Student: The target is the bacterial protein Gp8: MNERNKKRLKQLNKYLVDGLEELSGLLVFEDQVGEESLSEIEEKTGGYNYFIYETGGFVLTPEQSQLNQVVLLRFYSQNRDDLDEFCLDVISTLEKEQKKFYTFQYSNKSSIQIGKEDNYVDEVEFFFLRRLKYECSI
The starting design is an 88-residue minibinder: SKFEMLLEKLKEAVRNGSPEARFYVSALYGRARRLRKILYKSMTEEERKEAKRLIGKLDQIFATGGNFDFEAAVEYFEAFLKIVRANQ

Structure prediction before any mutation:
Amino acid sequence: MNERNKKRLKQLNKYLVDGLEELSGLLVFEDQVGEESLSEIEEKTGGYNYFIYETGGFVLTPEQSQLNQVVLLRFYSQNRDDLDEFCLDVISTLEKEQKKFYTFQYSNKSSIQIGKEDNYVDEVEFFFLRRLKYECSI
Amino acid sequence: SKFEMLLEKLKEAVRNGSPEARFYVSALYGRARRLRKILYKSMTEEERKEAKRLIGKLDQIFATGGNFDFEAAVEYFEAFLKIVRANQ
């Protein structure tokens, strides 16, 4: 078991989650959110306002001695009239750190219908790269 | 389907050299990861392995951070679409 790698990944995840919670006070989920968690979100915020993130595989960058990993961050927003400003704050928060753990690549914004009625949620998908120093095992 | 529509738009954007290709490839990637989760239980074991392989190839394309290989992405999305069609 490589405890150094476990610690690094925990630090990267913690940086993401703590940064977003400090910025927004909103819940951040990994991979998916359960129905009971969605009910809690709706009760506390009067609508959908939360983050989900997923991680991709690692890719080595030979010239940089680094591992790159895609992080897909989805933000679901309802009843928000400052969405663009908030999205800029999300990007700034994750890029603003001393360690430069995350680099913003691109984002998409769209509206999705929930349920049967004219009830819409804004979805913003952020594409980040996160970096680990690649340490030669020798 | 929405995935098919986005893929046709991506193909058109790539043919035309349109900067919109970046939007469509990103939307398709997000959609593909979501569809893999939604359709997982209906997939055969062979389809699950292939979907994982295709998402892994797309991860590699997105993780470069530089020159985006749109043609490779189209190829992988087309292969993924076959799995989606088999499980709708």
How does it sit on the target?

Tutor: Every structure and outcome we discuss is computed from modelled complexes, not measured. The binder lays helices 2 and 3 across the target's strands. Its Tyr29 and Phe62 meet the target's Phe127, while its Arg33, Arg34 and Lys37 reach target glutamates. All swaps are in the binder, and this design begins as the current lead.

Student: In R22M/D59Q/A63I, Arg22 originally rests on target Tyr106, Asp59 on Gly56 and Gly57, and Ala63 on Val59 and Asn68. Would this mutant bind any differently?

Tutor: Yes, far more weakly, by prediction. No reliable pose emerges, so its contacts are unknown. Losing Asp59's hydrogen bond to the target's Gly57 backbone may contribute.

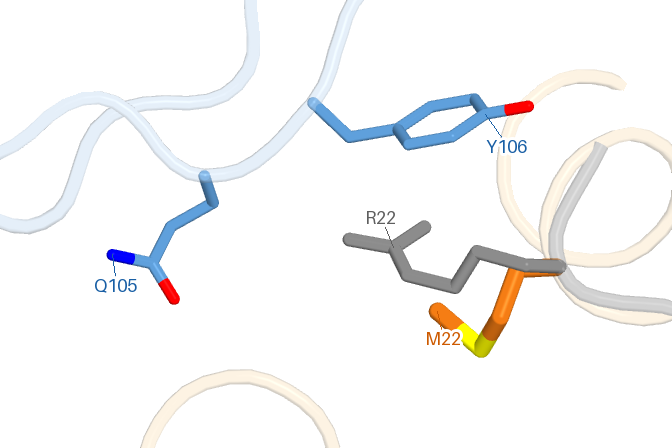
R22M overlaid on the lead's pose near target Gln105 and Tyr106, with the old side chain gray, the new orange and target residues blue. These views use one predicted model apiece and draw its polar contacts as dashes; some don't hold up in repeat predictions, and the text doesn't count them.

Student: Phe23 lies against target Asn108, and Ser26 against Tyr106 and Phe127. Any binding penalty from F23T/S26M/D59S?

Tutor: Yes, a large predicted penalty, with no clear placement. Serine may be too short to replace Asp59's hydrogen bond, but the three effects can't be separated.

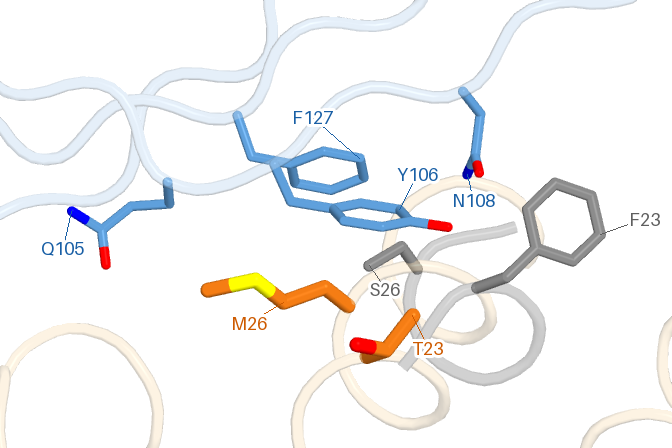
S26M and F23T near target Gln105, Tyr106, Asn108 and Phe127.

Student: S26M/D59M alters the same contacts with the target's aromatics and glycine loop. Would you estimate that it strengthens, weakens or preserves binding?

Tutor: Weakens it greatly, by this estimate, and the pose is uncertain. Methionine can't reproduce aspartate's hydrogen bonding, though Met26 could also be responsible.

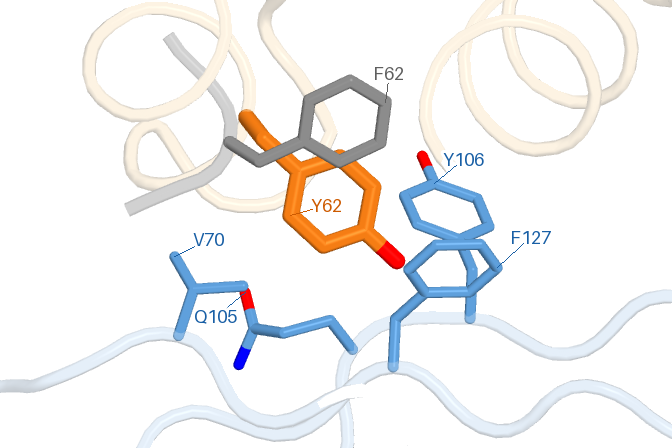
F62Y near target Val70, Gln105, Tyr106 and Phe127.

Student: That mutant comes later in the series, so let's return to the order. R22P/F62Y replaces residues touching target Tyr106 and Phe127. What is your estimate there?

Tutor: Much weaker binding is predicted, without a dependable pose. Proline may distort helix 2, and tyrosine's hydroxyl may sit poorly on a nonpolar patch.

Student: Ala27 only grazes target Asn108 and Glu125, while Tyr29 covers Val70 and Phe127. With A27L/Y29I, would the binder hold on more firmly?

Tutor: No, far less firmly in the model, which finds no settled arrangement. Isoleucine may fail to cover the surface that tyrosine's ring spans.

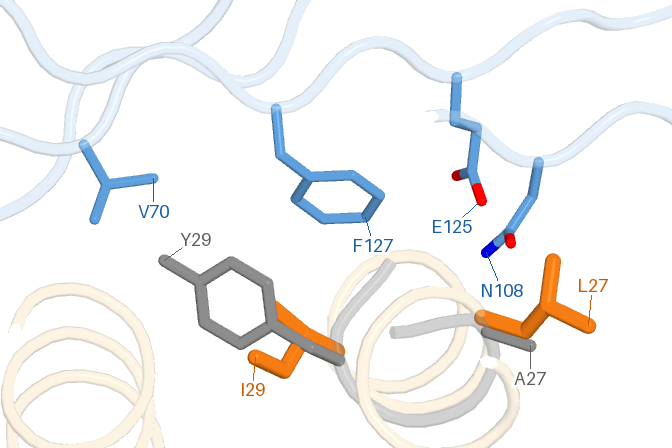
Y29I and A27L overlaid on the lead's pose near target Val70, Asn108, Glu125 and Phe127.

Student: Now S26M/D59M takes its turn, with Ser26 on target Tyr106 and Phe127 and Asp59 on Gly56 and Gly57. Would omitting it mean missing a better binder?

Tutor: No, predicted binding declines sharply, as noted. Every mutant replacing Asp59 fares badly, which suggests its loop contact matters, although none changes it alone.

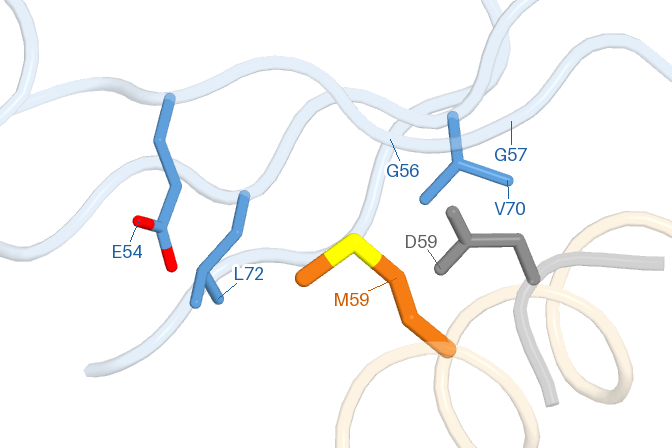
D59M near target Glu54, Gly56, Gly57, Val70 and Leu72.

Student: Gly30's backbone hydrogen-bonds to target Arg74, and Arg33 engages target Glu54 and the Thr55 backbone. Does G30A/R33H retain, exceed or fall short of the current lead's binding?

Tutor: It is predicted to fall far short, with no trustworthy pose. Histidine, shorter and mostly neutral, probably loses the salt bridge, and alanine may crowd a close approach.

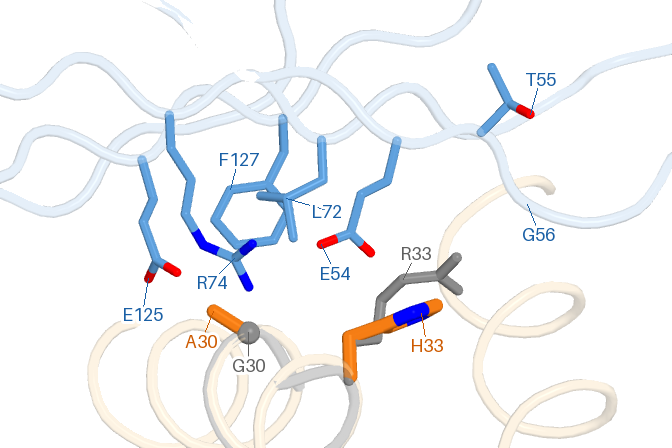
R33H and G30A overlaid on the lead's pose near target Glu54, Thr55, Leu72 and Arg74.

Student: F23N/G30E changes the residues meeting target Asn108 and Arg74. Would binding differ?

Tutor: Yes, it is computed to be much weaker, and the contacts are unresolved. Glutamate might pair with the target's Arg74, but its nearby Glu125 could repel the added charge.

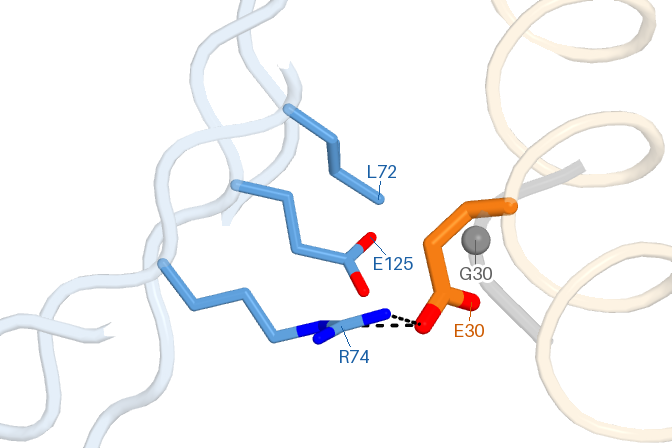
G30E near target Leu72, Arg74 and Glu125.

Student: F23S/G30N/R34Q changes those two plus Arg34, which pairs with target Glu123 and Glu125 beside the like-charged Arg74. Is there a penalty?

Tutor: Yes, a heavy one is predicted, with no convincing pose. Glutamine would ease the repulsion but give up both salt bridges, plausibly a poor trade.

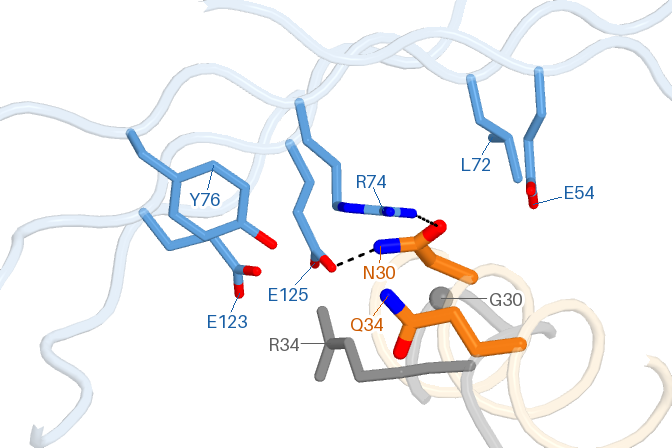
G30N and R34Q near target Arg74, Tyr76, Glu123 and Glu125.

Student: Phe23 touches target Asn108, Phe62 touches Phe127, and Ala63 meets Val59 and Asn68. What is your best estimate for F23Q/F62L/A63G?

Tutor: It strengthens predicted binding greatly and becomes the current lead. Gln23 rests on target Tyr106, Leu62 skims Val70 and Leu129, and Gly63 keeps the backbone bond to Asn68. The binder's Arg22 leaves Tyr106 to hydrogen-bond with target Gln105, and its Gln60 bonds to the target's Phe58 backbone. Smaller side chains may let the helices settle better, but no single swap can take the credit.

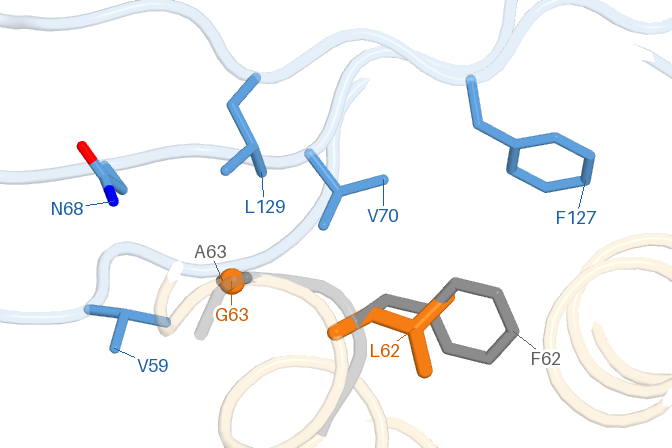
A63G and F62L near target Val59, Asn68, Val70, Phe127 and Leu129.

Student: Tyr29 covers target Val70 and Phe127, Arg34 has its salt bridges, and loop residue Gly65 brushes target Asn68 and Leu129. Would Y29R/R34E/G65N give a firmer hold?

Tutor: No, a far looser one is expected, and no pose is dependable. Arg29 would bring charge to a nonpolar patch, while Glu34 would face two target glutamates.

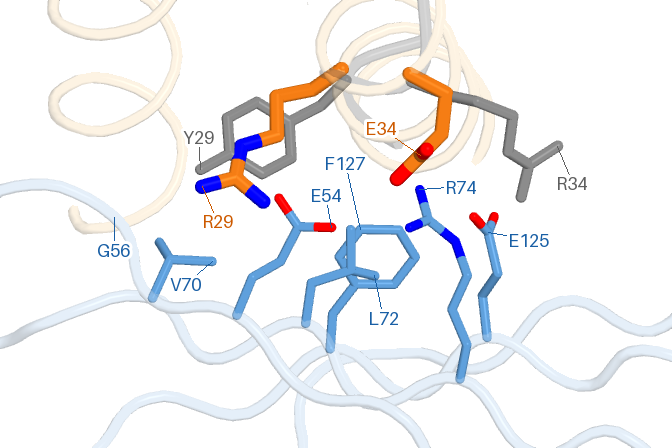
R34E and Y29R overlaid on the lead's pose near target Val70, Arg74, Glu125 and Phe127.

Student: R33V/R34W replaces the arginines paired with target Glu54, Glu123 and Glu125. Would skipping it mean missing a better binder?

Tutor: No, modelled binding declines. Val33 leans on target Leu72, and Trp34 hardly reaches Arg74. That nonpolar contact apparently doesn't repay the lost salt bridges.

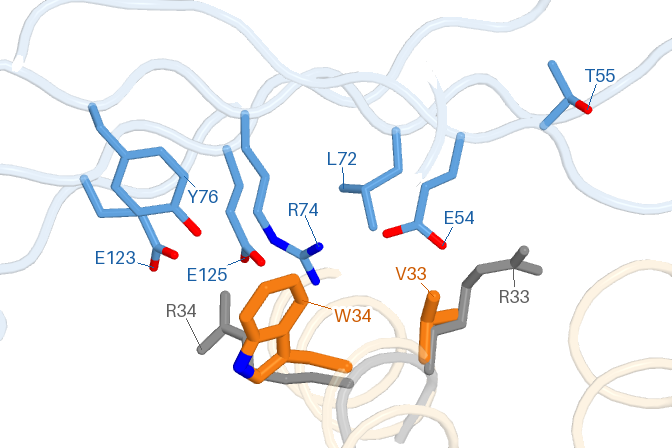
R33V and R34W near target Glu54, Leu72, Arg74, Glu123 and Glu125.

Student: Y29Q/R34G changes the ring on target Val70 and Phe127 and the partner of Glu123 and Glu125. Does it match, exceed or trail the current lead?

Tutor: It trails far behind in predicted binding, without a clear pose. Both sets of contacts are probably lost, and glycine may also loosen helix 2.

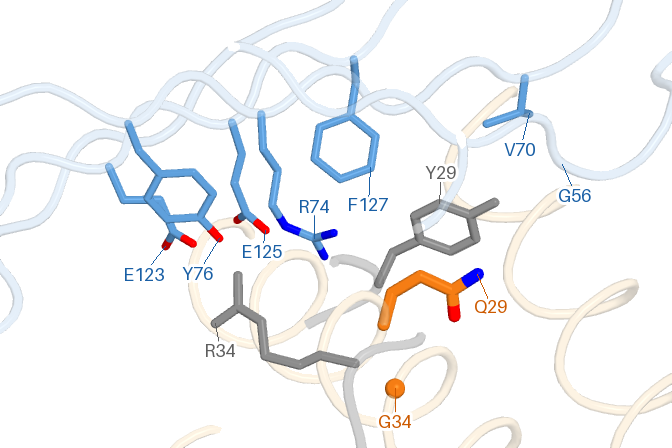
R34G and Y29Q near target Val70, Glu123, Glu125 and Phe127.

Student: Neither Ala27 nor Arg31 steadily contacts the target in the current lead. Would A27Q/R31E bind any differently?

Tutor: Yes, far more strongly by prediction, so both swaps carry forward. Gln27 hydrogen-bonds to target Tyr106 and lies against it and Asn108, plausibly bridging a gap that alanine can't. Glu31 makes no steady contact, so any contribution from it is unexplained.

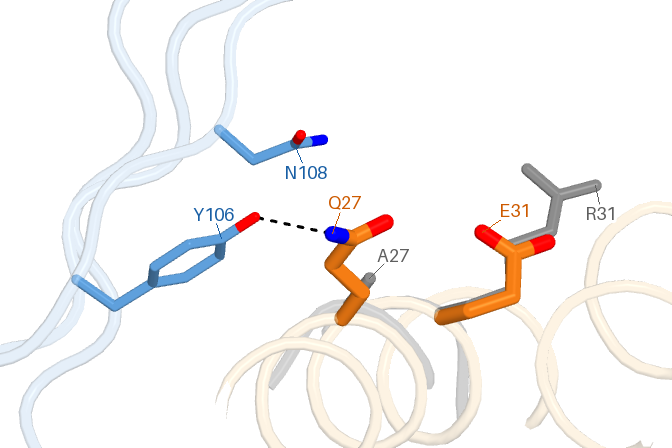
A27Q and R31E with target Tyr106 and Asn108.

Student: Arg33 pairs with target Glu54, Gln60 meets Phe58's backbone and Val59, and Leu62 skims Val70 and Leu129. Any cost to R33Y/Q60L/L62Y?

Tutor: Yes, a large computed cost, and the placement is uncertain. The swaps presumably remove a salt bridge and a hydrogen bond while restoring bulk at position 62.

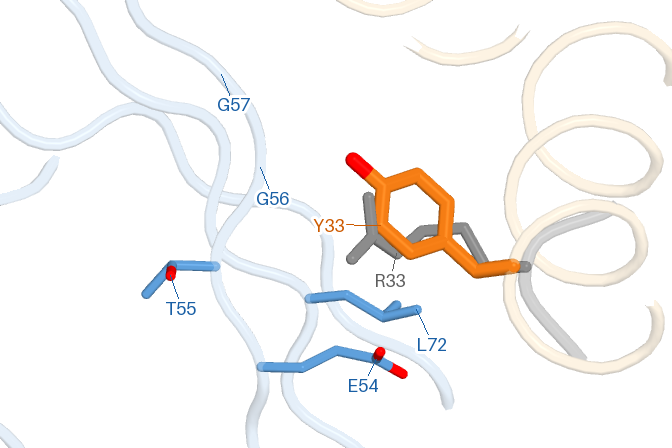
R33Y near target Glu54, Thr55, Gly56, Gly57 and Leu72.

Student: G30K/R33N/Q60L alters residues bonded to target Arg74, Glu54 and Phe58. Does it strengthen, weaken or preserve binding?

Tutor: It weakens it greatly, by this estimate, leaving no reliable contacts to inspect. Lys30 could repel the target's Arg74, and Asn33 can't form a salt bridge.

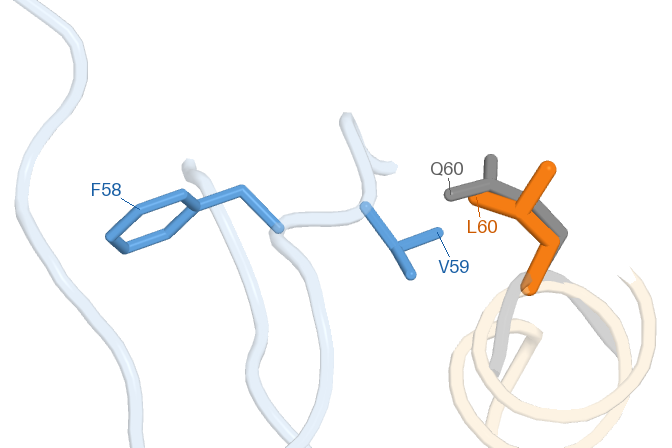
Q60L overlaid on the lead's pose near target Phe58 and Val59.

Student: Ser26 sits against target Tyr106 and Phe127, and Gly63 bonds to target Asn68. With S26F/G63A, would the hold be firmer?

Tutor: Yes, it is predicted to be firmer, and this becomes the current lead. Phe26 contacts target Gln105, Tyr106 and Phe127. The restored Ala63 keeps its backbone bond and fits against target Val59, Asn68 and Gln69. The added packing seems to outweigh Gln60's lost bond to target Phe58, though neither swap is isolated.

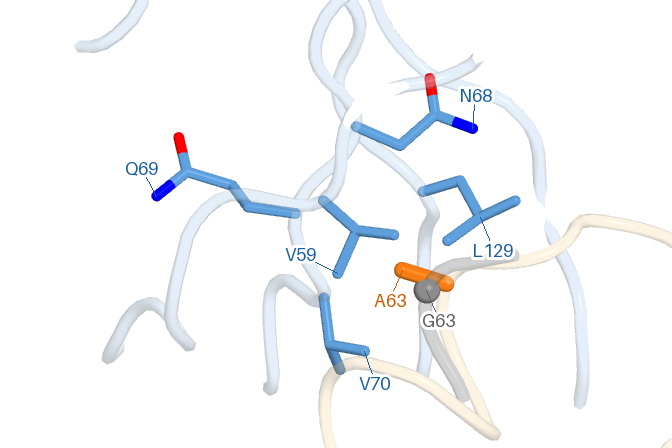
G63A near target Val59, Asn68, Gln69, Val70 and Leu129.

Student: G30Y/R33L/R34Y replaces the glycine at target Arg74 and both glutamate-paired arginines. Does it retain, exceed or fall short of the current lead's binding?

Tutor: It falls far short, by prediction. Tyr30 hydrogen-bonds to target Arg74 and also touches Leu72, Glu125 and Phe127, but Leu33 only grazes Leu72 and Tyr34 has no steady partner. The binder's Gln27, Tyr29 and Lys37 lose target Asn108, Val70 and Asp31, respectively. Lost salt bridges and a nudged helix could explain it.

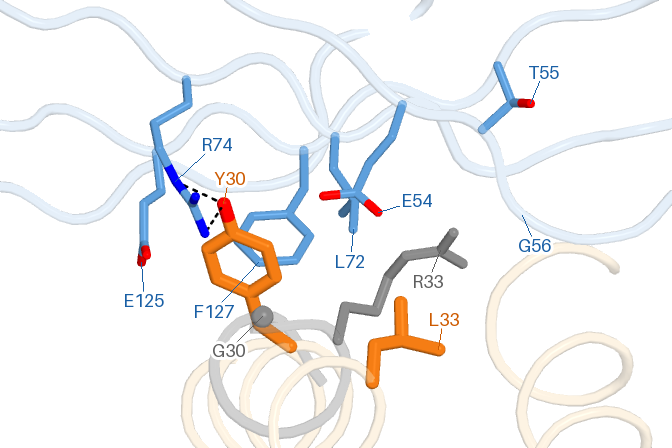
G30Y and R33L near target Glu54, Leu72, Arg74, Glu125 and Phe127.

Student: Which design comes out best overall?

Tutor: The one carrying F23Q/S26F/A27Q/R31E/F62L, with a confidently modelled interface and far better predicted binding than the start: SKFEMLLEKLKEAVRNGSPEARQYVFQLYGEARRLRKILYKSMTEEERKEAKRLIGKLDQILATGGNFDFEAAVEYFEAFLKIVRANQ

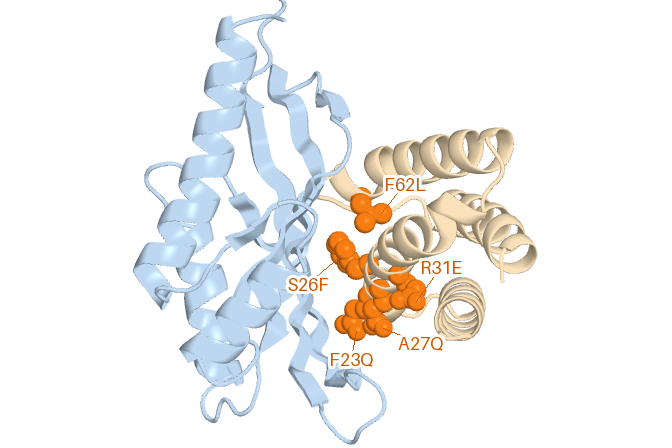
The final complex, with the target pale blue, the binder pale orange and side chains that differ from the start as orange spheres.

Student: So what does this target want from a binder?

Tutor: On helix 2, the predictions favor aromatic rings at 26 and 29 over the target's Tyr106, Phe127 and Val70. They favor glutamines at 23 and 27 beside target Tyr106, and Arg22 reaching target Gln105. Long positive side chains at 33, 34 and 37 suit the target's Glu54, Glu123 and Glu125. On helix 3, they favor Asp59 at the target's glycine loop, Gln60 and a small Ala63 at its Val59, and Leu62 at its Val70.

They disfavor replacing the binder's Gly30, removing its Tyr29 ring, or giving up the positive charges at 33 and 34. Because the swaps come in groups, each of these preferences remains an inference.

Student: Which of those contacts persist through every lead?

Tutor: The binder's Tyr29 on the nonpolar patch, Gly30 against target Arg74, Asp59 on the loop, and the salt bridges to the glutamates all persist. The predictions favor keeping that core while adding contacts around the target's Tyr106.